# Side-chain choices in a minibinder against a gammaproteobacterial serine peptidase

Target, a serine peptidase from Gammaproteobacteria: MGCKELADYIYQSRDTKPITAIVNYSAYSAAYFIASACSKIIVSQTSGVGSIGVIMEHLDTSKMEEKMGLTFTTIYRGDNKNNGTQHEPLSEASLGMFQGMIDEMYETFTGSVAEYRGLKQQAVIDTQAGLYFGPGAVSAGLADEVSDPQAAINAIAAKYQQPRQKTSIQMQAAAMDLQTKM

Starting binder, 69 residues: MSLRDRFRRDFGDDIEVVRARSARDVARAFRRHFRLYAERRRLGERSRSQRYLLIEIENGGNPLYLMIP

Folding the sequences together gives this model.
């Protein structure tokens, strides 16, 4: 998936500048793949991360077809062309092929997250695609800090760069002053 | 008001905000940002150009945000 290539690019770019992922509501599966490549992952008290797993489904309609009196004749070339057809129970050979594809994708996903996060791959596998929220995400090693997204952005800005005093600081002071606009 | 809108209000010209719908959009935003950063360093400039990149990645109605100072 293009997700791996982007994640690797982000991971390599961390040597040049810090890159912070801010999880406003959730970062699951592909979104977590991307977030895990960042220098730091910030979750809110209730936002979630994880779902580090891969899934596919096969629908077997053959018994329904038989009851309806339908017969499908599949004409094809290439031994693997008809793998996973709905018109037959999933064959042992097709299952083996699909399971191999899933296992390879899962190995890549869990291995990448482990590399990016500095975790053992088995620790990532042990999450079993679970969902982790707020402090629980930090305890699991899947996030770094619990903070409100706006506060997180403001803290990053204060740490690394300052707005220009005349324009940005005056506008920030007006917006963030003791006059709470919320 | 979205997090993106509040950030634009608070930082004005000091931030570039990009909405990304694909890995290609994210990669393009990163490459542009790092190219401009490298150009400023090569020229010895502490320029007034944008210094932050905020990428809002579409995520099924729940955006993921990446921030690069």
């Amino acid at each position: 998936m293009g997700c791996k290539e982007l994640a690797d690019y982000i991971y390599q770019s961390r040597d040049t500048k810090p890159i912070t992922a801010i999880v406003n509501y959730s970062a699951y599966s592909a979104a977590y793949f991307i977030a895990s490549a960042c220098s730091k992952i910030i979750v809110s008290q209730t936002s979630g991360v994880g779902s580090i797993g891969v899934i596919m489904e096969h629908l077997d309609t053959s018994k329904m077809e038989e009851k309806m009196g339908l017969t499908f004749t599949t004409i094809y070339r290439g031994d693997n062309k008809n793998n996973g057809t709905q018109h037959e129970p999933l064959s042992e050979a097709s299952l083996g092929m699909f399971q191999g594809m899933i296992d390879e994708m899962y190995e890549t996903f869990t291995g990448s997250v482990a590399e990016y996060r500095g975790l053992k791959q088995q620790a990532v596998i042990d999450t079993q695609a679970g969902l982790y929220f707020g402090p629980g995400a930090v305890s699991a090693g899947l996030a770094d800090e619990v903070s409100d997204p706006q506060a997180a952005i403001n803290a990053i800005a204060a740490k690394y760069q300052q707005p220009r005093q005349k324009t940005s600081i005056q506008m920030q002071a007006a917006a963030m002053d003791l006059q709470t606009k919320m | 008001m979205s997090l993106r809108d509040r950030f634009r209000r608070d930082f004005g010209d000091d931030i570039e905000v990009v909405r990304a719908r694909s890995a290609r959009d994210v990669a393009r935003a990163f490459r542009r940002h790092f190219r401009l950063y490298a150009e400023r360093r090569r020229l010895g400039e502490r320029s007034r150009s944008q210094r932050y990149l905020l990428i809002e990645i579409e995520n099924g109605g729940n955006p993921l945000y990446l921030m690069i100072p």

At the center of the site, binder strand 3 pairs with the target's T20–I22 strand. Binder helix 2 covers the target's L6–K17 stretch, while helix 1 rests on the target helix around I153. All structures and binding outcomes here come from computation, and none has been measured.

Each variant is compared with the parent sequence, meaning the best design so far. Its mutations carry forward only if predicted binding improves.

## Helix 2 and the strand pairing

With A27→M/Y65→W, predicted binding comes out about equal to that of the parent sequence. Binder M27 reaches target L6 and Y9, and W65 keeps its strand pairing while adding packing against target I22, P149 and I153. However, binder L3 loses those last two partners, so the indole may merely replace existing packing.

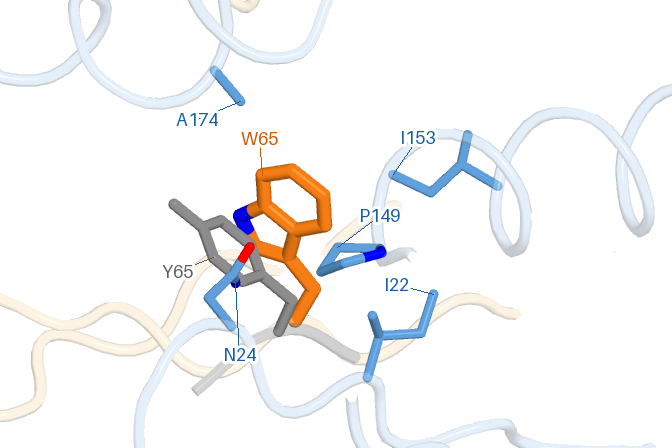
Y65→W near target I22, N24, P149 and I153, with the old side chain gray, the new one orange and target residues blue. In every panel, a dashed line is a polar contact in that particular model; some don't hold up in repeat predictions, and the text doesn't count them.

Should F30→M/F34→M be made, recognition of the target is predicted to improve. Binder M30 keeps target Y9 and I10 but gives up I19, while M34 keeps K17 but leaves S13 and T16. Flexible methionines may fit this surface more comfortably than rigid rings, although neither mutation is tested alone. Both enter the parent sequence.

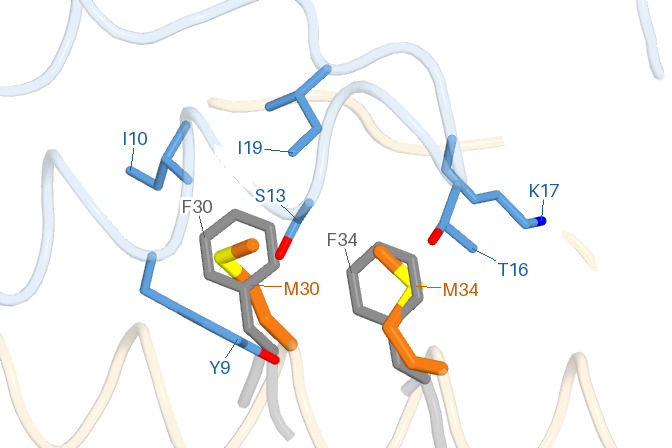
F30→M/F34→M beside target Y9, I10, S13, T16, K17 and I19.

With I15→V/Y37→F applied, modelled binding is maintained. Binder position 15 has no stable target contact either way, and F37 stays against target K17 while losing T16. The tyrosine hydroxyl looks dispensable.

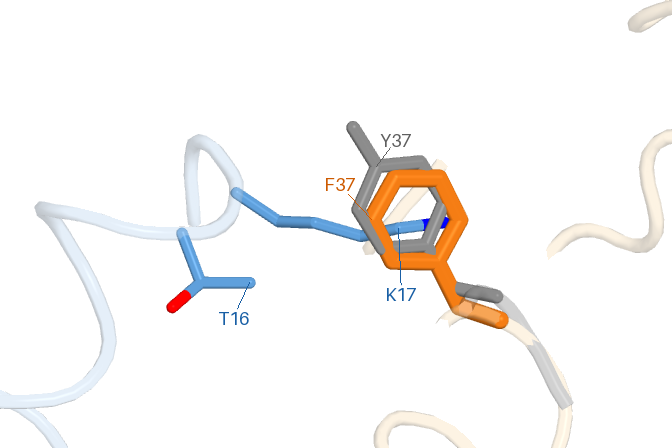
Y37→F beside target T16 and K17.

In this model, M30→Q/L66→A appears to leave the binder far worse at binding. Binder Q30 trades packing against target Y9 and I10 for a hydrogen bond to S13. On strand 3, A66 only grazes target A21, where leucine sits firmly. Lost hydrophobic packing is the likely cause, but the blame cannot be divided between the two sites.

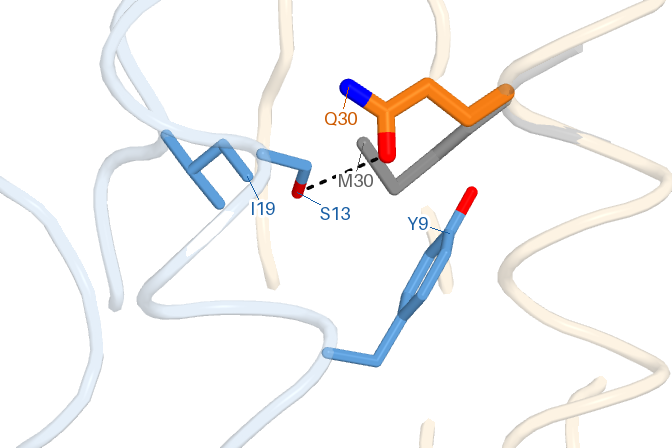
M30→Q near target Y9, S13 and I19, with the old binder superimposed on the new pose.

The A23→F/N62→Y variant's predicted binding parallels that of the parent sequence. Binder F23 spreads over target G2, C3, L6 and I34, while Y62 meets target Y25 as asparagine does. There seems to be room for rings here, but no net reward.

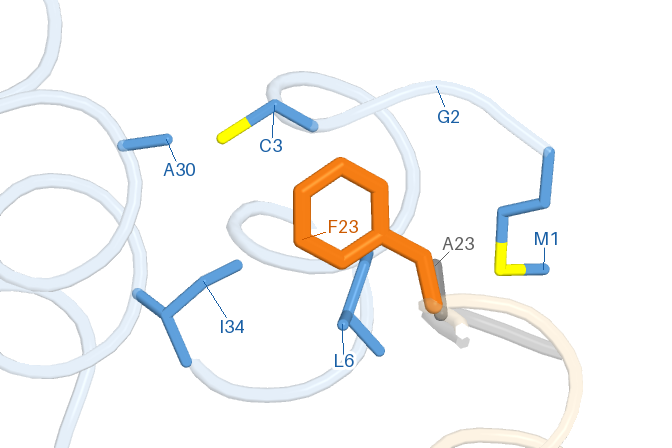
A23→F among target M1, G2, C3, L6 and I34.

The binder bearing M34→H/E45→D is expected to stick about as well as the parent sequence. H34 leaves target K17 and only brushes T16, while binder H33 regains a hydrogen bond to K17, perhaps compensating. In the binder's loop, D45 hardly reaches target Q165.

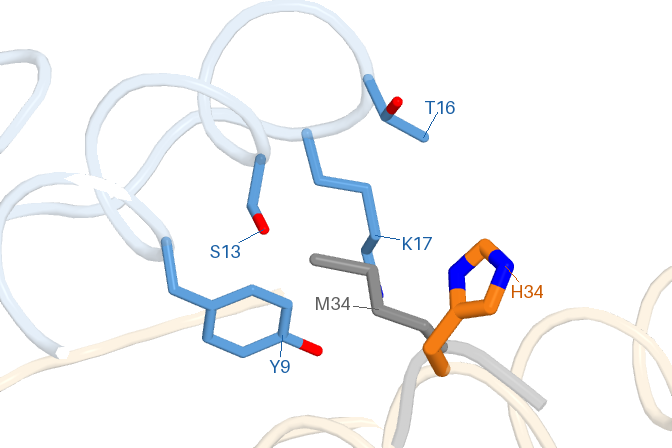
M34→H near target Y9, S13, T16 and K17.

## Helix 1, the long loop and the sheet

With F7→L/Q50→P, computed binding comes out stronger than for the parent sequence. Binder L7 retains target I153, position 50 still lacks a lasting contact, and P69 picks up target I156. These small shifts do not clearly explain the gain, though proline might stiffen the loop before strand 2. Both mutations carry forward.

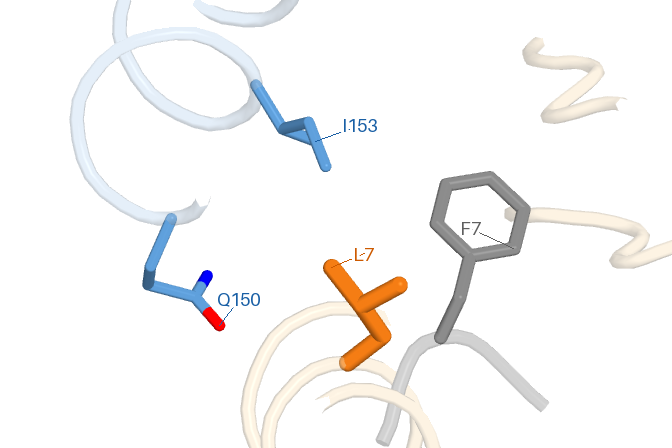
F7→L beside target Q150 and I153.

Should R51→K/L66→K be made, predicted recognition will deteriorate sharply. Binder K51 escapes the like charge of target R164 and forms a backbone hydrogen bond with K17, which looks harmless. K66 leaves target I19 and A21 for C38. Placing a charge in this nonpolar patch is the more plausible culprit, since stripping water from lysine is costly.

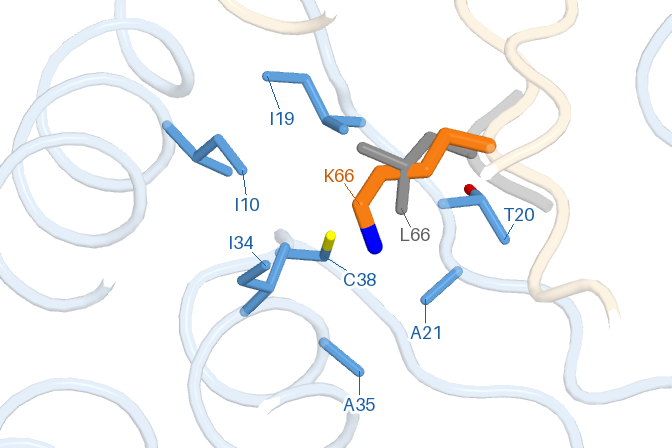
L66→K among target I10, I19, A21, I34 and C38.

With M67→L/P69→L applied, binding is predicted to hold steady. Binder L67 preserves the backbone pairing with target T20 and the contact with I156, but loses I153. L69 still covers target I156 and Y160, though proline's contacts with K17 and P18 disappear. Keeping the pairing and some nonpolar cover may be enough.

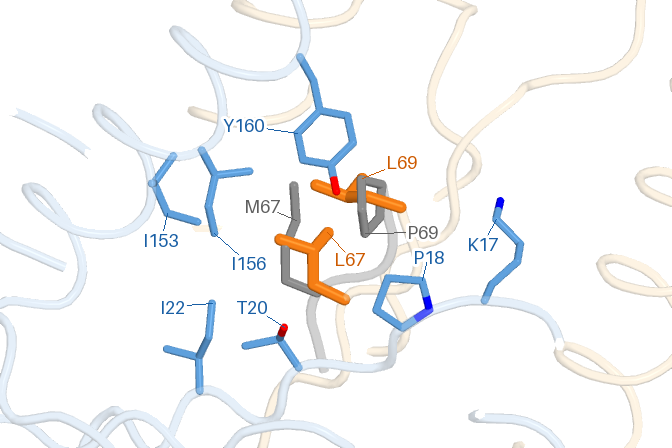
M67→L/P69→L near target K17, P18, T20, I153, I156 and Y160.

In this model, R51→K/L54→T appears to make the binder worse at holding the target. K51 only skims target K17 and Q162, and the smaller, polar T54 loses leucine's contact with target I153. Binder F11 loses I153 too, so thinner packing there is a reasonable explanation. Still, R51→K is never tested alone and may contribute.

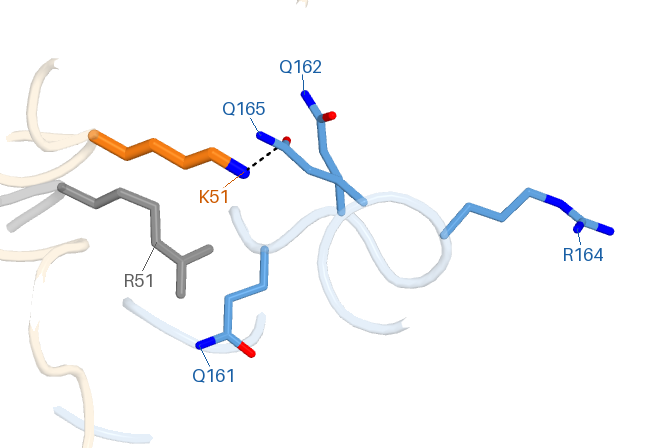
R51→K near target Q161, Q162, R164 and Q165.

The Y37→W/L66→V variant roughly matches the parent sequence in computed binding. Binder W37 lies against target T16 and K17. V66 shifts from target I19 and A21 to C38, just as lysine does. That comparison suggests that nonpolar bulk at position 66 matters more than the exact neighbor it touches.

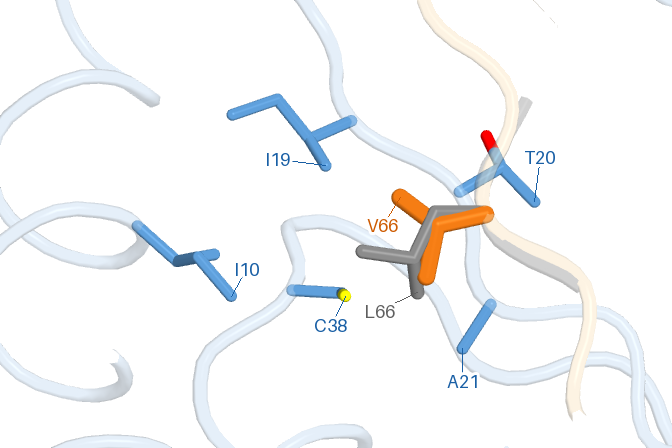
L66→V among target I10, I19, T20, A21 and C38.

## Helix 1 and the interface edges

The binder bearing L7→A/D10→V is predicted to stick better than the parent sequence. A7 largely withdraws from target I153, while V10 settles against it and makes a backbone hydrogen bond to target Q161. The original aspartate only brushes target Q150 and N154. Binder L3 also gains target I22 and P149, suggesting that the two mutations together let helix 1 reseat on this nonpolar surface. Both are kept.

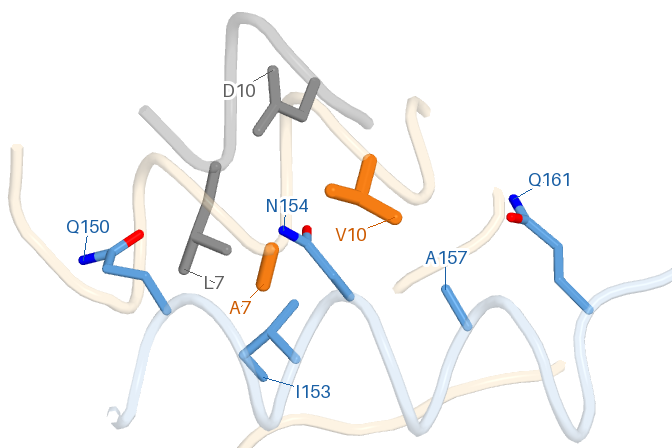
L7→A/D10→V beside target Q150, I153, N154, A157 and Q161.

With R6→Q/N62→R, modelled binding comes out level with the parent sequence. Binder Q6 still leans on target Q150 and I153, and its hydrogen bond moves from Q150 to N154, apparently an even trade. R62 retains the contact with target Y25.

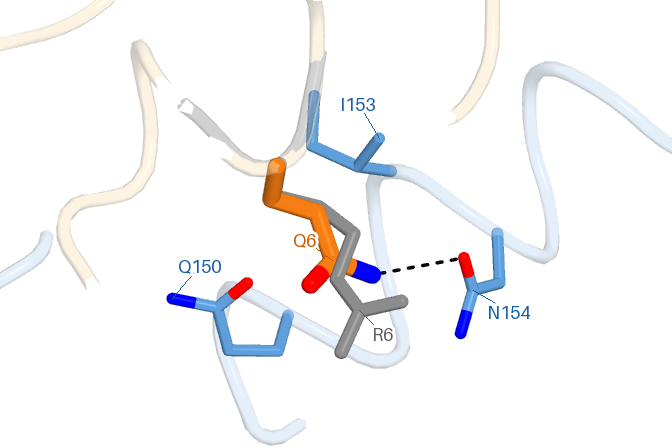
R6→Q beside target Q150, I153 and N154.

Should M34→L/P69→M be made, recognition is expected to continue essentially unaltered. Binder L34 holds target K17 but drops T16. M69 keeps target I156 and Y160 and bonds to the backbone of P18 in place of K17. Both mutations preserve nonpolar character, which may be why they are tolerated.

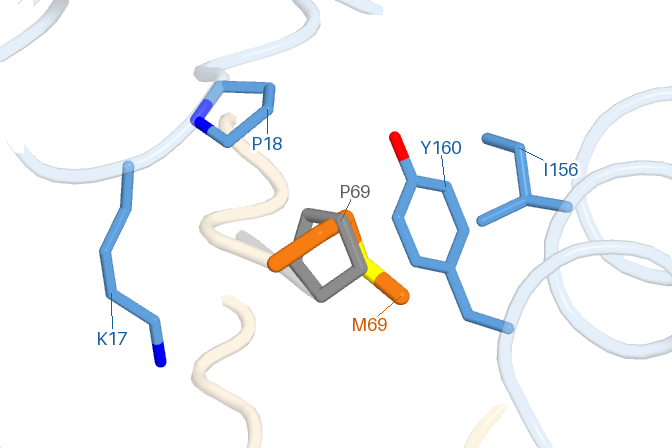
P69→M near target K17, P18, I156 and Y160.

With L3→R/F11→M applied, predicted binding is reduced. Binder R3 gains a hydrogen bond to target N24 but loses I22 and Q150, and M11 keeps target A157 but loses Q161. Binder M1 and R6 also lose their hydrogen bonds to target Q150. The pair seems to loosen helix 1, with neither mutation isolated as the cause.

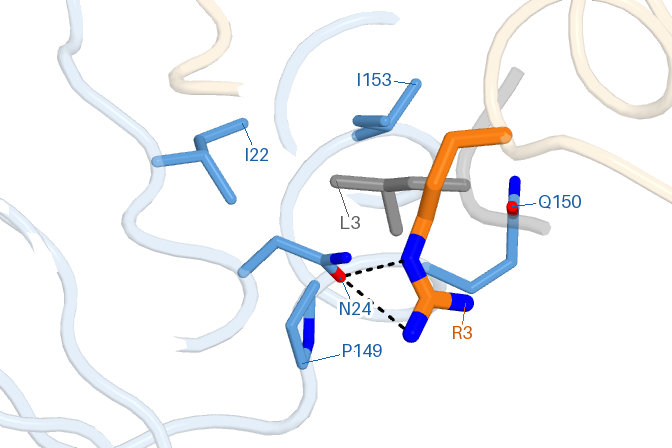
L3→R among target I22, N24, P149, Q150 and I153.

In this model, R6→S/M34→K appears to leave binding no better or worse. Binder S6 gives up arginine's hydrogen bond and packing, scarcely reaching target Q150. K34 exchanges packing against target T16 and K17 for hydrogen bonds to Y9 and S13. Either both positions are permissive or their effects cancel.

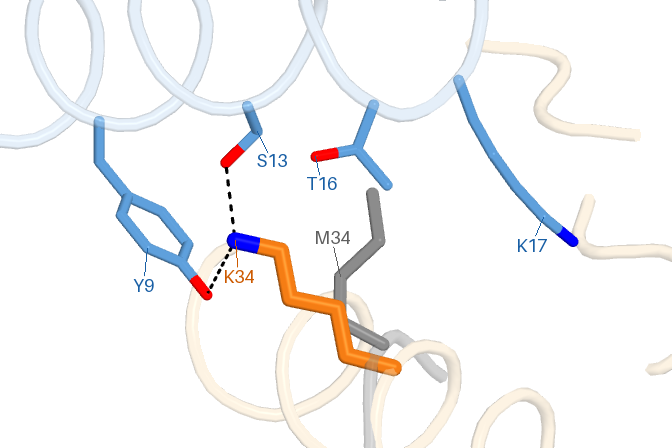
M34→K near target Y9, S13, T16 and K17.

The M67→V/P69→M variant's computed binding is on a par with the parent sequence. Binder V67 loses target I153 but keeps I156 and the T20 pairing, while M69 again bonds to target P18 and covers I156 and Y160. Strand pairing uses main-chain atoms, which probably gives the side chains some latitude.

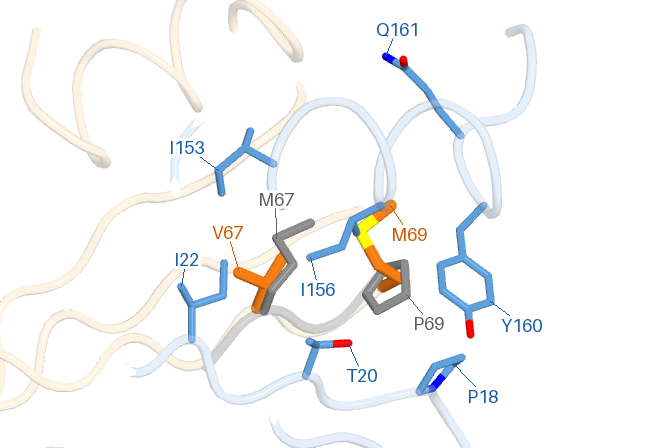
M67→V/P69→M near target P18, T20, I153, I156 and Y160.

## The interface as a whole

The best design of the series carries F7→A/D10→V/F30→M/F34→M/Q50→P. It is predicted to bind far better than the start, and its interface is modelled with confidence.

Final binder: MSLRDRARRVFGDDIEVVRARSARDVARAMRRHMRLYAERRRLGERSRSPRYLLIEIENGGNPLYLMIP

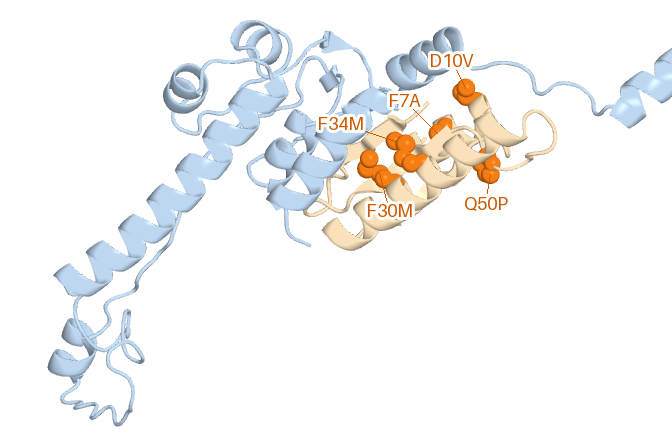
The whole final complex, with the target pale blue, the binder pale orange and side chains that differ from the start as orange spheres.

The predictions favor a binder strand whose positions 65 and 67 pair with target I22 and T20, with hydrophobic packing on either side. Binder position 66 suits leucine or valine, while 67 and 69 accept several nonpolar side chains against target I156. On helix 2, methionines at 30 and 34 are preferred as a pair over phenylalanines. Position 30 covers target Y9 and I10, whereas 34 also tolerates histidine, leucine and lysine.

Along the target helix bearing I153, the favored binder keeps L3, F11 and L54 and combines a small residue at 7 with valine at 10. Proline at 50 arrives with another mutation, so its own value is uncertain. Extra bulk at binder positions 23, 37, 62 or 65 brings no evident gain.

Above all, the predictions argue against making the main hydrophobic anchors charged, polar or much smaller. Every variant with weaker modelled binding does this at binder position 3, 30, 54 or 66, always as part of a double mutation, and the hydrogen bonds gained in exchange do not make up the loss.